# Side-chain replacements in a nanobody against an IS30-like HTH domain

The nanobody covered a surface built from two stretches of its target, the transposase IS30-like HTH domain-containing protein of Methanocorpusculum labreanum. CDR1 and CDR2 lay against aromatic, aliphatic and acidic residues near the N-terminus, while CDR3 reached a helix end and the basic tail beyond it. No binding was measured for this work, and every structure and outcome is a computed prediction.

Target sequence: MRHWYDFPELLDRRKLKGLVDAGLSVRELSVREGCSRQCVVTALNRHGLTAKGQRGVMPRFLGRRKG

Starting nanobody: QVQLVESGGGPVEAGGSLRLSCAASGRTGSIPLLAWFRQAPGKEREFLSVLSWSSGVTSIADSVKGRFTMSRDPAKITVYLQMNGLKPEDTAVYYCAAETDPSGGYIGGEGAYDDWGQGTQVTVSS

Predicted structure:
């Protein structure tokens, strides 16, 4: 199983932001990367980005600090 | 847990280069992410780069893109920060950090990382 951080365009914030700014939705990113929509949403959340169509897969809470 | 030891810092002239190393030991079998941060005097820690251990894929902060690159050596369980075109503004203590218990938090925030090295000083003179 590949994690979101194993996809170059999802780990590289600049590349991911570029795709989001170009208007790609979560679904389009999922198809482009060959990974699940949740994988894409995880990457977006870990970078503090939001894409079109993210509403239905958005986690309830993000940004919890580790000790 | 994971122990991280940075090395390779020191004095360097402006325009010069340094390669920092961060050797990981301890419970290294499940480190998803390793990152470099730096902290200049009187400032908060600044995110520089992150590497996926399993794939070697990296992301670099805009402030150092084109000058700094991150890489790994799987055989030595070590990551590197190659710093080129160094400026006096790069003077800082450089820290290596590992995420071993994923929180889902912002990857550029220091709170995302569980284990930290003690740092290595880089001093860039003009």
């Amino acid at each position: 199983m590949r994690h979101w951080y194993d996809f170059p365009e999802l780990l590289d914030r600049r590349k991911l932001k570029g795709l989001v700014d170009a208007g790609l939705s979560v679904r389009e990113l999922s198809v482009r990367e060959g990974c699940s929509r949740q994988c894409v949403v995880t990457a977006l959340n870990r970078h503090g980005l939001t894409a079109k169509g993210q509403r239905g897969v958005m986690p309830r809470f993000l940004g919890r600090r580790k000790g | 847990q994971v122990q991280l030891v940075e090395s390779g810092g020191g004095p360097v002239e402006a325009g010069g280069s340094l390669r920092l190393s961060c050797a990981a030991s301890g419970r290294t079998g499940s480190i998803p992410l390793l990152a470099w941060f730096r902290q200049a005097p009187g400032k908060e820690r600044e995110f520089l780069s992150v590497l996926s251990w399993s794939s070697g894929v990296t992301s670099i902060a805009d402030s150092v893109k084109g000058r700094f690159t991150m890489s790994r050596d799987p055989a030595k369980i070590t990551v590197y920060l190659q710093m080129n075109g160094l400026k006096p503004e790069d003077t800082a203590v450089y820290y290596c950090a590992a995420e071993t218990d994923p929180s889902g938090g912002y990857i550029g925030g220091e709170g995302a990382y569980d284990d930290w090295g003690q740092g290595t000083q880089v001093t860039v003179s003009s």

Residues are numbered sequentially along each chain, without an antibody numbering scheme. Each round made replacements in the parent, the best nanobody up to that point, which stayed in place unless a variant surpassed it.

## Contacts with the R13 and H47 regions

Round 1 combined S59L and D114I, and predicted binding deteriorated versus the parent. In CDR2, S59 had rested against target D12 and hydrogen-bonded to the backbone of target R13. In CDR3, D114 had formed a salt bridge with target K66. Hydrophobic side chains can supply neither polar interaction, but the variant could not be placed reliably on the target, and the two effects were not separable.

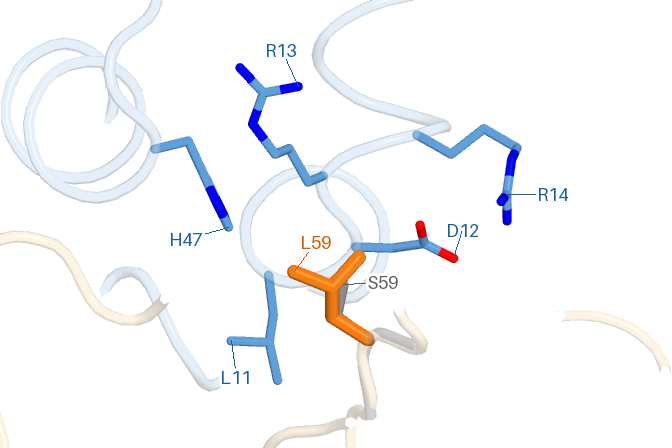
S59L laid onto the earlier pose near target D12 and R13, with the old side chain gray, the new one orange and target residues blue. Throughout, dashed lines are the polar contacts of just the one model drawn; the discussion ignores those that don't recur across predictions.

Against the target, the Y106L variant of round 2 was predicted to perform far better than the parent, which it replaced. Tyrosine and leucine at this CDR3 position both lay against target H47, and binder S103 lost its contact with target K66. These contacts did not explain so large a gain. A smaller aliphatic side chain may simply have let the loop settle more comfortably at the helix end.

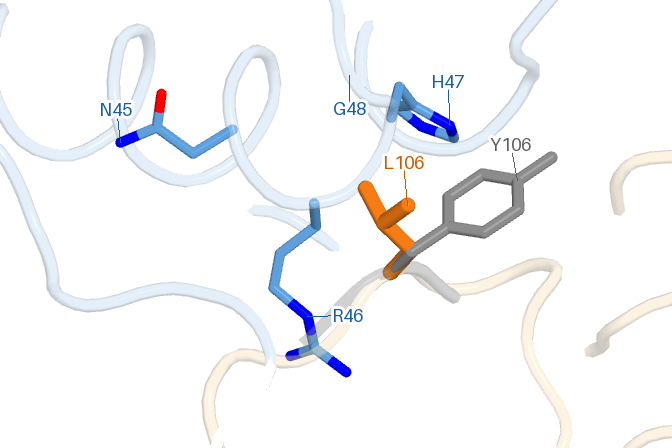
Y106L beside target N45, R46, H47 and G48.

## CDR2 and CDR1 at the N-terminal patch

In round 3, the S54Y variant was predicted to bind more weakly than the parent. S54 in CDR2 had hydrogen-bonded to target D6, whereas tyrosine made no persistent contact with the target. Tyrosine also carries a hydroxyl, but its ring probably held that group too far out to reach the carboxylate.

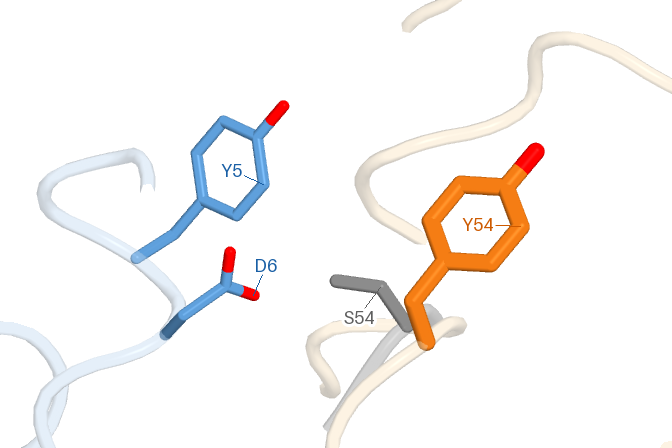
S54Y with target Y5 and D6.

Round 4 introduced V57I and G105A, giving what was likely a better binder and the new parent. V57 in CDR2 had touched target P8 and L11, and the longer isoleucine also reached D6 and F7. A105 in CDR3 kept the glycine's backbone hydrogen bond to target R46, while binder S52 and S55 lost their contacts with target D6. Fuller coverage of a largely hydrophobic patch was a plausible source of the gain, although alanine may also have steadied the loop.

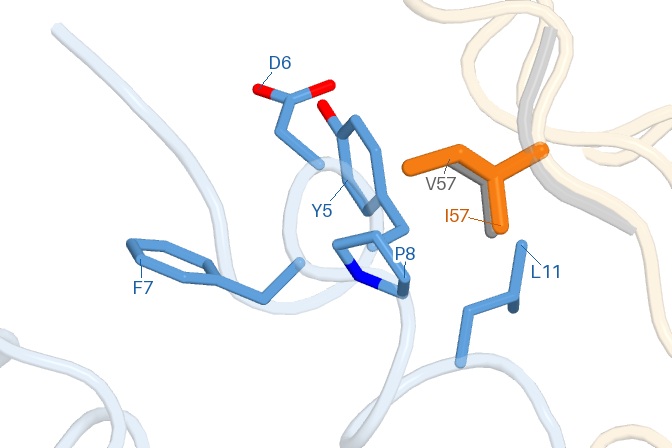
V57I among target D6, F7, P8 and L11.

With L34M in round 5, predicted binding held steady, and the parent was retained. Neither leucine nor methionine at this CDR1 position engaged the target consistently, so a neutral result fitted an exchange of similar hydrophobic residues outside the interface.

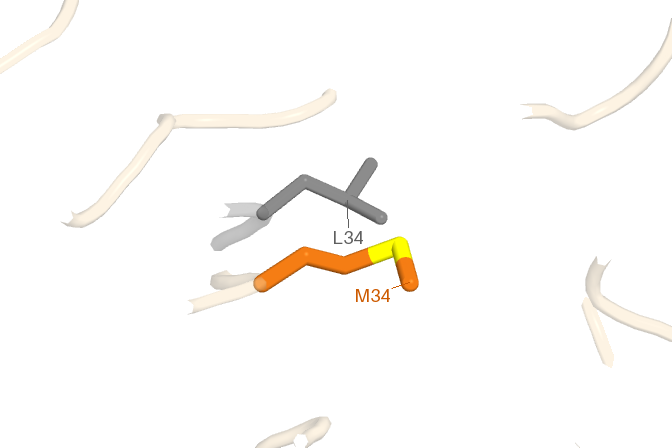
L34M, with no target residue near enough to be drawn.

## CDR3 at the helix end, with replacements in the other loops

The round 6 variant, carrying S59N and I107G, was predicted to perform far worse than the parent. I107 in CDR3 had nestled against target W4, R46 and H47 while its backbone hydrogen-bonded to that of R46. Glycine gave up the side-chain contacts and bonded to the backbone of target N45 instead. N59 touched target L11 and D12 without the serine's bond to R13. The nanobody moved on the target, and binder A105 lost its bond to R46. Removal of the isoleucine was a plausible cause, though it was not isolated here.

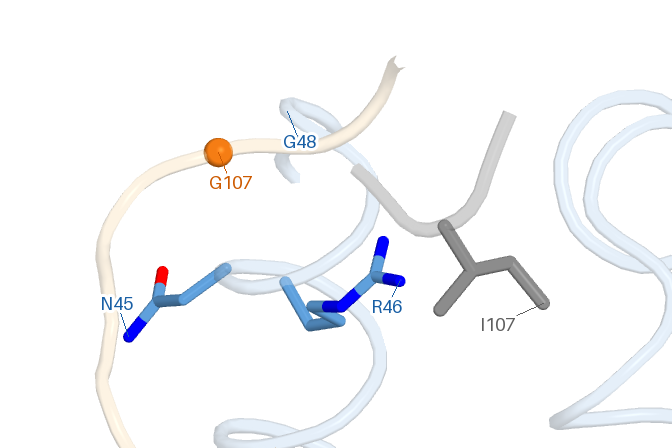
I107G near target N45, R46 and G48, with the old binder laid onto the new pose.

Round 7 paired P32T with L106D, and the variant's modelled binding was weaker than the parent's. Threonine in CDR1 preserved the proline's contact with target Y5. L106 only grazed target N45 through G48 in this parent, and aspartate lay against H47. Binder S52 and S55 regained their contacts with target D6, but I57 lost target F7. The cost could have come from partly burying a charge at 106 or from loosening CDR1 by removing its proline.

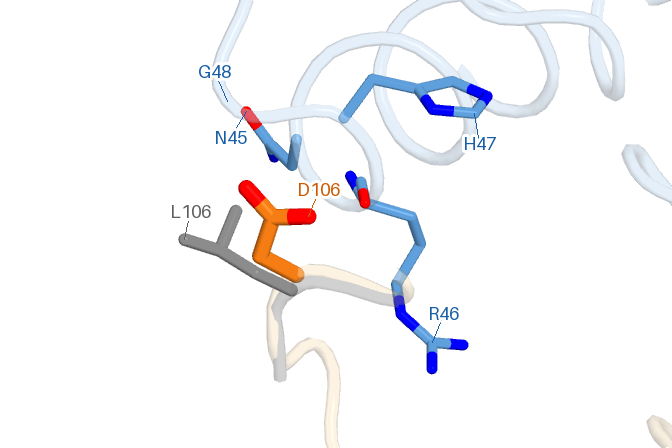
L106D next to target N45, R46, H47 and G48.

S59G and I107Y, in round 8, made what was likely a far poorer binder than the parent. No dependable complex emerged, so the new contacts were unknown. Glycine removed the serine side chain near target D12 and R13, and tyrosine may have been too bulky for the space that I107 filled beside target W4, R46 and H47.

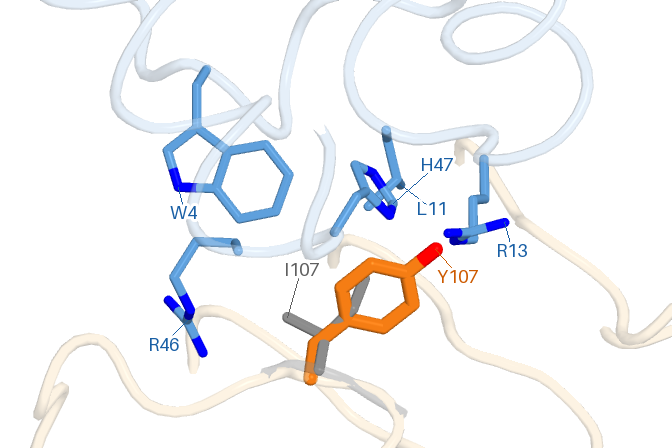
I107Y laid onto the earlier pose, with target W4, R46 and H47.

## The CDR2 serines

Round 9 brought together S52P and S54K, and predicted binding deteriorated sharply. S52 had hydrogen-bonded to the backbone of target Y5; proline touched Y5 and L11 but had no donor for that bond. K54 lost the serine's bond to target D6 and found no lasting partner, despite carrying the opposite charge to D6. Binder I57 also lost target F7, and S59 its bond to target R13. As in round 3, short hydroxyl side chains appeared to suit this edge better.

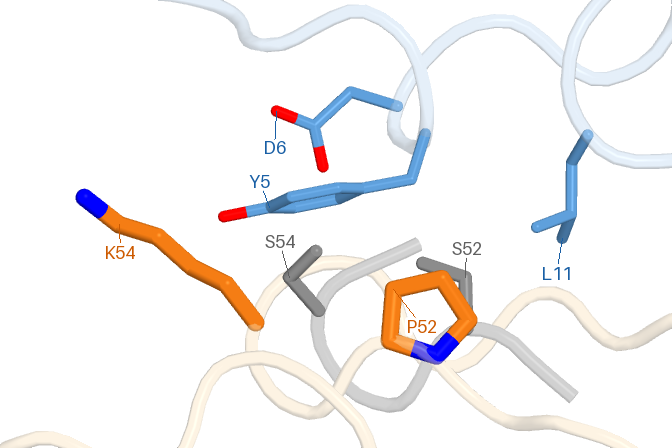
S52P and S54K with target Y5, D6 and L11.

## CDR3 and CDR1 around target R46 and Y5

In round 10, the P102D variant was predicted to perform worse than the parent. P102 in CDR3 had no regular contact with the target, and aspartate added a salt bridge to target R46. The contacts therefore did not account for the decline. Proline may have helped shape the loop, and R46 already had an acidic partner in binder E99.

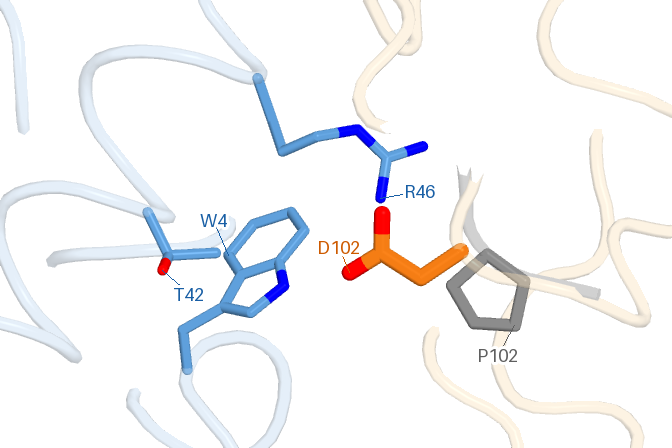
P102D near target W4, T42 and R46, with the old binder laid onto the new pose.

The I107P variant of round 11 was expected to bind far more weakly than the parent, and its position on the target was uncertain. Proline lacks a backbone NH, restricts the main chain and has less reach than isoleucine. It could thus have disrupted both the backbone pairing with target R46 and the fit against target W4 and H47.

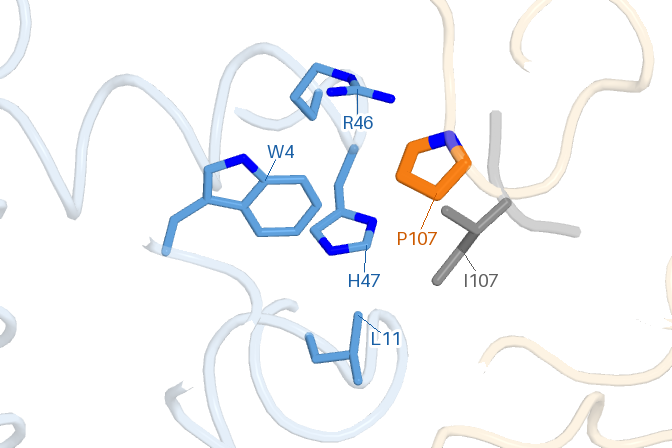
I107P with target W4, L11, R46 and H47.

Round 12 combined P32K and Y113F, likely producing a far poorer binder than the parent. Lysine still lay against target Y5. In CDR3, F113 brushed target R46, whereas tyrosine had made no sustained contact. The binding orientation changed, and the hydrogen bonds from binder S59 to target R13 and from A105 to target R46 disappeared. The local contacts did not reveal which replacement drove this movement.

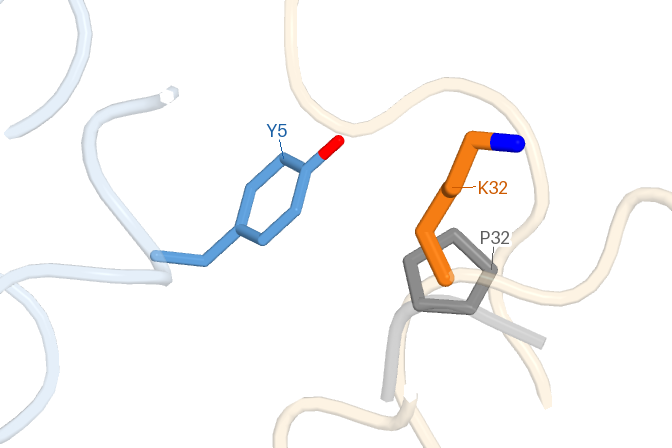
P32K beside target Y5.

With L33N and E99R in round 13, predicted binding fell far below the parent's, and no reliable arrangement was found. L33 in CDR1 had offered a hydrophobic surface to target Y5, which asparagine would match poorly. E99 in CDR3 had formed a salt bridge with target R46, so arginine would turn an attraction into a likely repulsion. Either change could have been damaging.

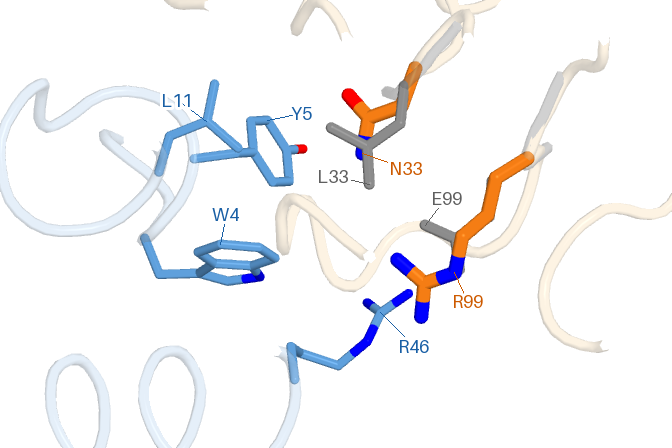
L33N and E99R laid onto the earlier pose, with target W4, Y5, L11 and R46.

## CDR2 along target D6 to D12

The round 14 variant, with V50A and S55T, was predicted to perform worse than the parent. V50 had lightly touched target L11, and alanine no longer reached it. T55 rested against target D6, where serine had only skimmed Y5 and D6. Binder S59 exchanged its contact with target D12 for contact with L11, including a hydrogen bond to its backbone. The lost hydrophobic bulk at 50 may have mattered, but it was not tested alone.

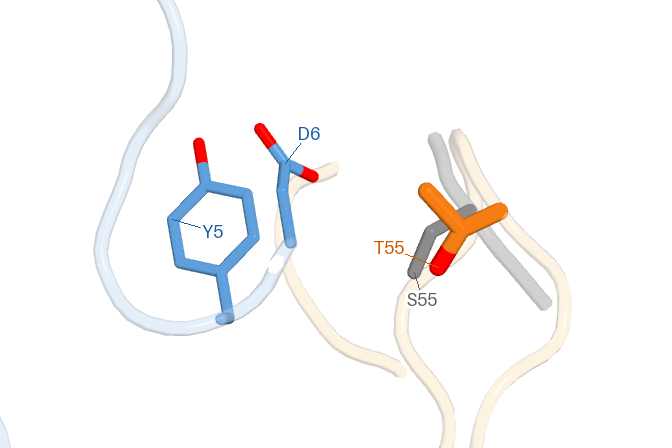
S55T with target Y5 and D6.

In round 15, the variant carrying S55I and S59I was modelled as binding far more weakly than the parent. It could not be positioned with confidence. Isoleucine at 55 would put a bulky nonpolar group near acidic target D6, and at 59 it removed the hydroxyl that had been close to the target R13 backbone. Their separate costs remained unknown.

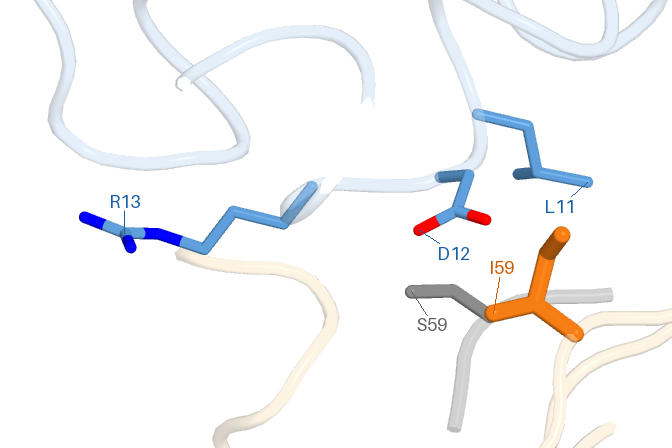
S59I near target L11, D12 and R13.

## CDR3 positions 104 and 107

Round 16 introduced G104R, giving a binder likely on par with the parent, which was kept. Glycine and arginine each made only glancing contact with target R46. The absence of a clear penalty for added bulk and positive charge suggested that the side chain could turn toward solvent.

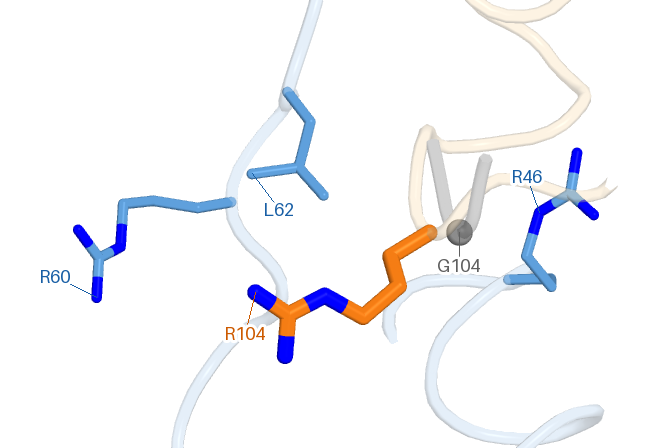
G104R near target R46, R60 and L62, with the old binder laid onto the new pose.

With I107T in round 17, predicted binding deteriorated greatly. Threonine merely brushed target N45, R46 and G48, losing the isoleucine's contacts with W4 and H47 and its backbone bond to R46. Binder S59 also lost its bond to target R13, and gains such as P102 touching target Y5 did not compensate. Threonine retains the branching of isoleucine but is shorter and polar, which suggested that hydrophobic bulk helped hold this backbone in place.

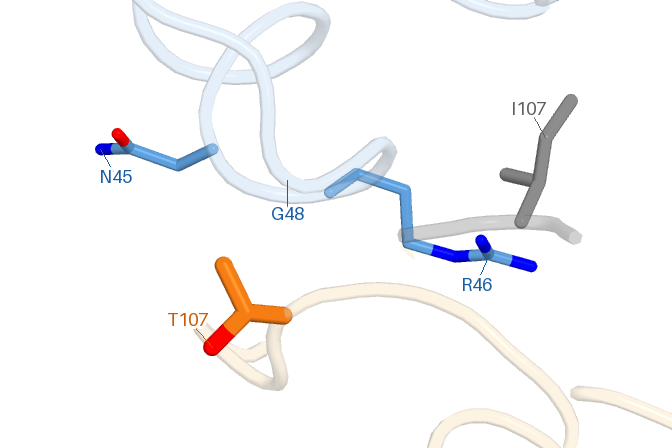
I107T near target N45, R46 and G48, with the old binder laid onto the new pose.

## Paired replacements across the two patches

The round 18 variant, with P32R and S59V, was predicted to perform better than the parent and took its place. R32 kept the contact with target Y5, although it approached the like charge of target R46. V59 traded the bond to target R13 for contact with L11 while keeping D12. Binder V50 settled against target L11, and S52 and S55 recovered their contacts with target D6. A closer CDR2 fit may explain the gain. Neither replacement was isolated, however, and the similar residues tried earlier, lysine at 32 and isoleucine at 59, had appeared in poorer variants with different partners.

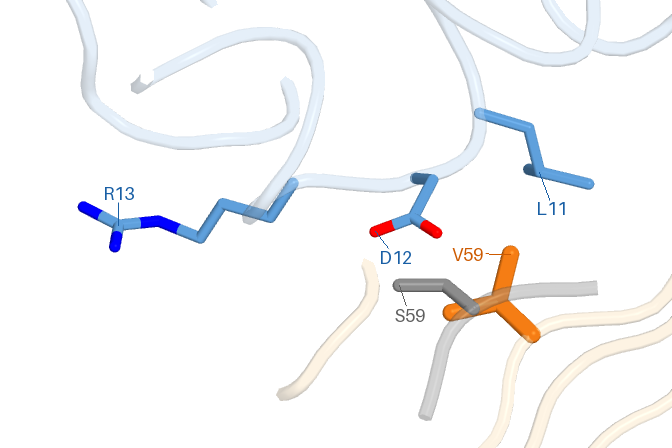
S59V beside target L11, D12 and R13.

Round 19 combined G104I and I107M, likely yielding a far poorer binder than the new parent. I104 lost the glycine's faint contacts with target N45, R46 and R65. M107 only grazed R46, without the isoleucine's backbone bond or its contacts with target W4 and H47. The nanobody was displaced, and binder S103 and A105 lost their backbone bonds to R46. Since position 104 had tolerated arginine, methionine was the likelier cause, although a branched residue at 104 could also have strained the loop.

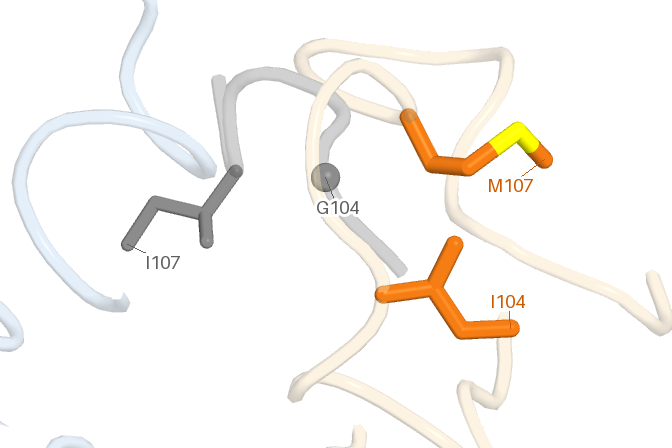
G104I and I107M, with the old binder laid onto the new pose and no target residue close enough to be drawn.

## The resulting interface

The best design overall came from round 18 and carried P32R, V57I, S59V, G105A and Y106L. It was predicted to bind far better than the starting nanobody, with a confidently modelled interface.

Final nanobody: QVQLVESGGGPVEAGGSLRLSCAASGRTGSIRLLAWFRQAPGKEREFLSVLSWSSGITVIADSVKGRFTMSRDPAKITVYLQMNGLKPEDTAVYYCAAETDPSGALIGGEGAYDDWGQGTQVTVSS

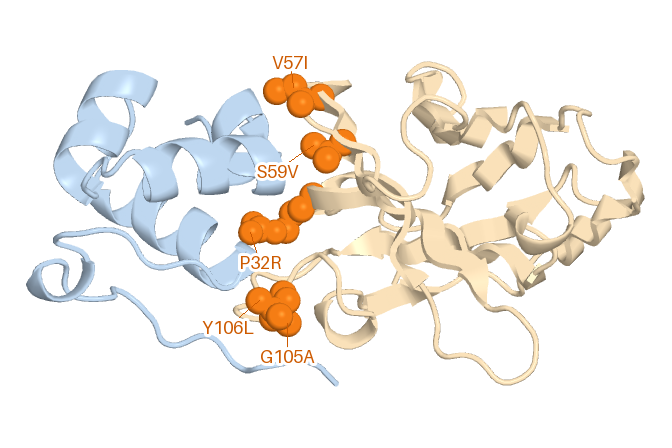
The final complex, with the target pale blue, the binder pale orange and side chains that differ from the start shown as orange spheres.

At the helix end, the predictions favored isoleucine at binder position 107, fitted against target W4, R46 and H47. Every variant that changed it fared far worse, including the lone proline and threonine replacements, so its shape probably mattered as well as its hydrophobicity. Leucine was strongly preferred to tyrosine at 106. Target R46 was held by backbone bonds from binder S103, A105 and I107 and a salt bridge from E99, while binder D114 and framework D62 paired with target K66 and R14.

On the N-terminal patch, the predictions favored short hydroxyl side chains at binder 52, 54 and 55 beside target Y5 and D6, with aliphatic residues at 50, 57 and 59 around target L11. Binder R32 and L33 covered Y5. Apart from S54, these preferences rested on paired replacements and were less certain. The changes to avoid, on the same computed evidence, were any replacement of I107, a large residue at 54, aspartate in place of P102 and, more tentatively, a charge reversal at 99 or aspartate at 106.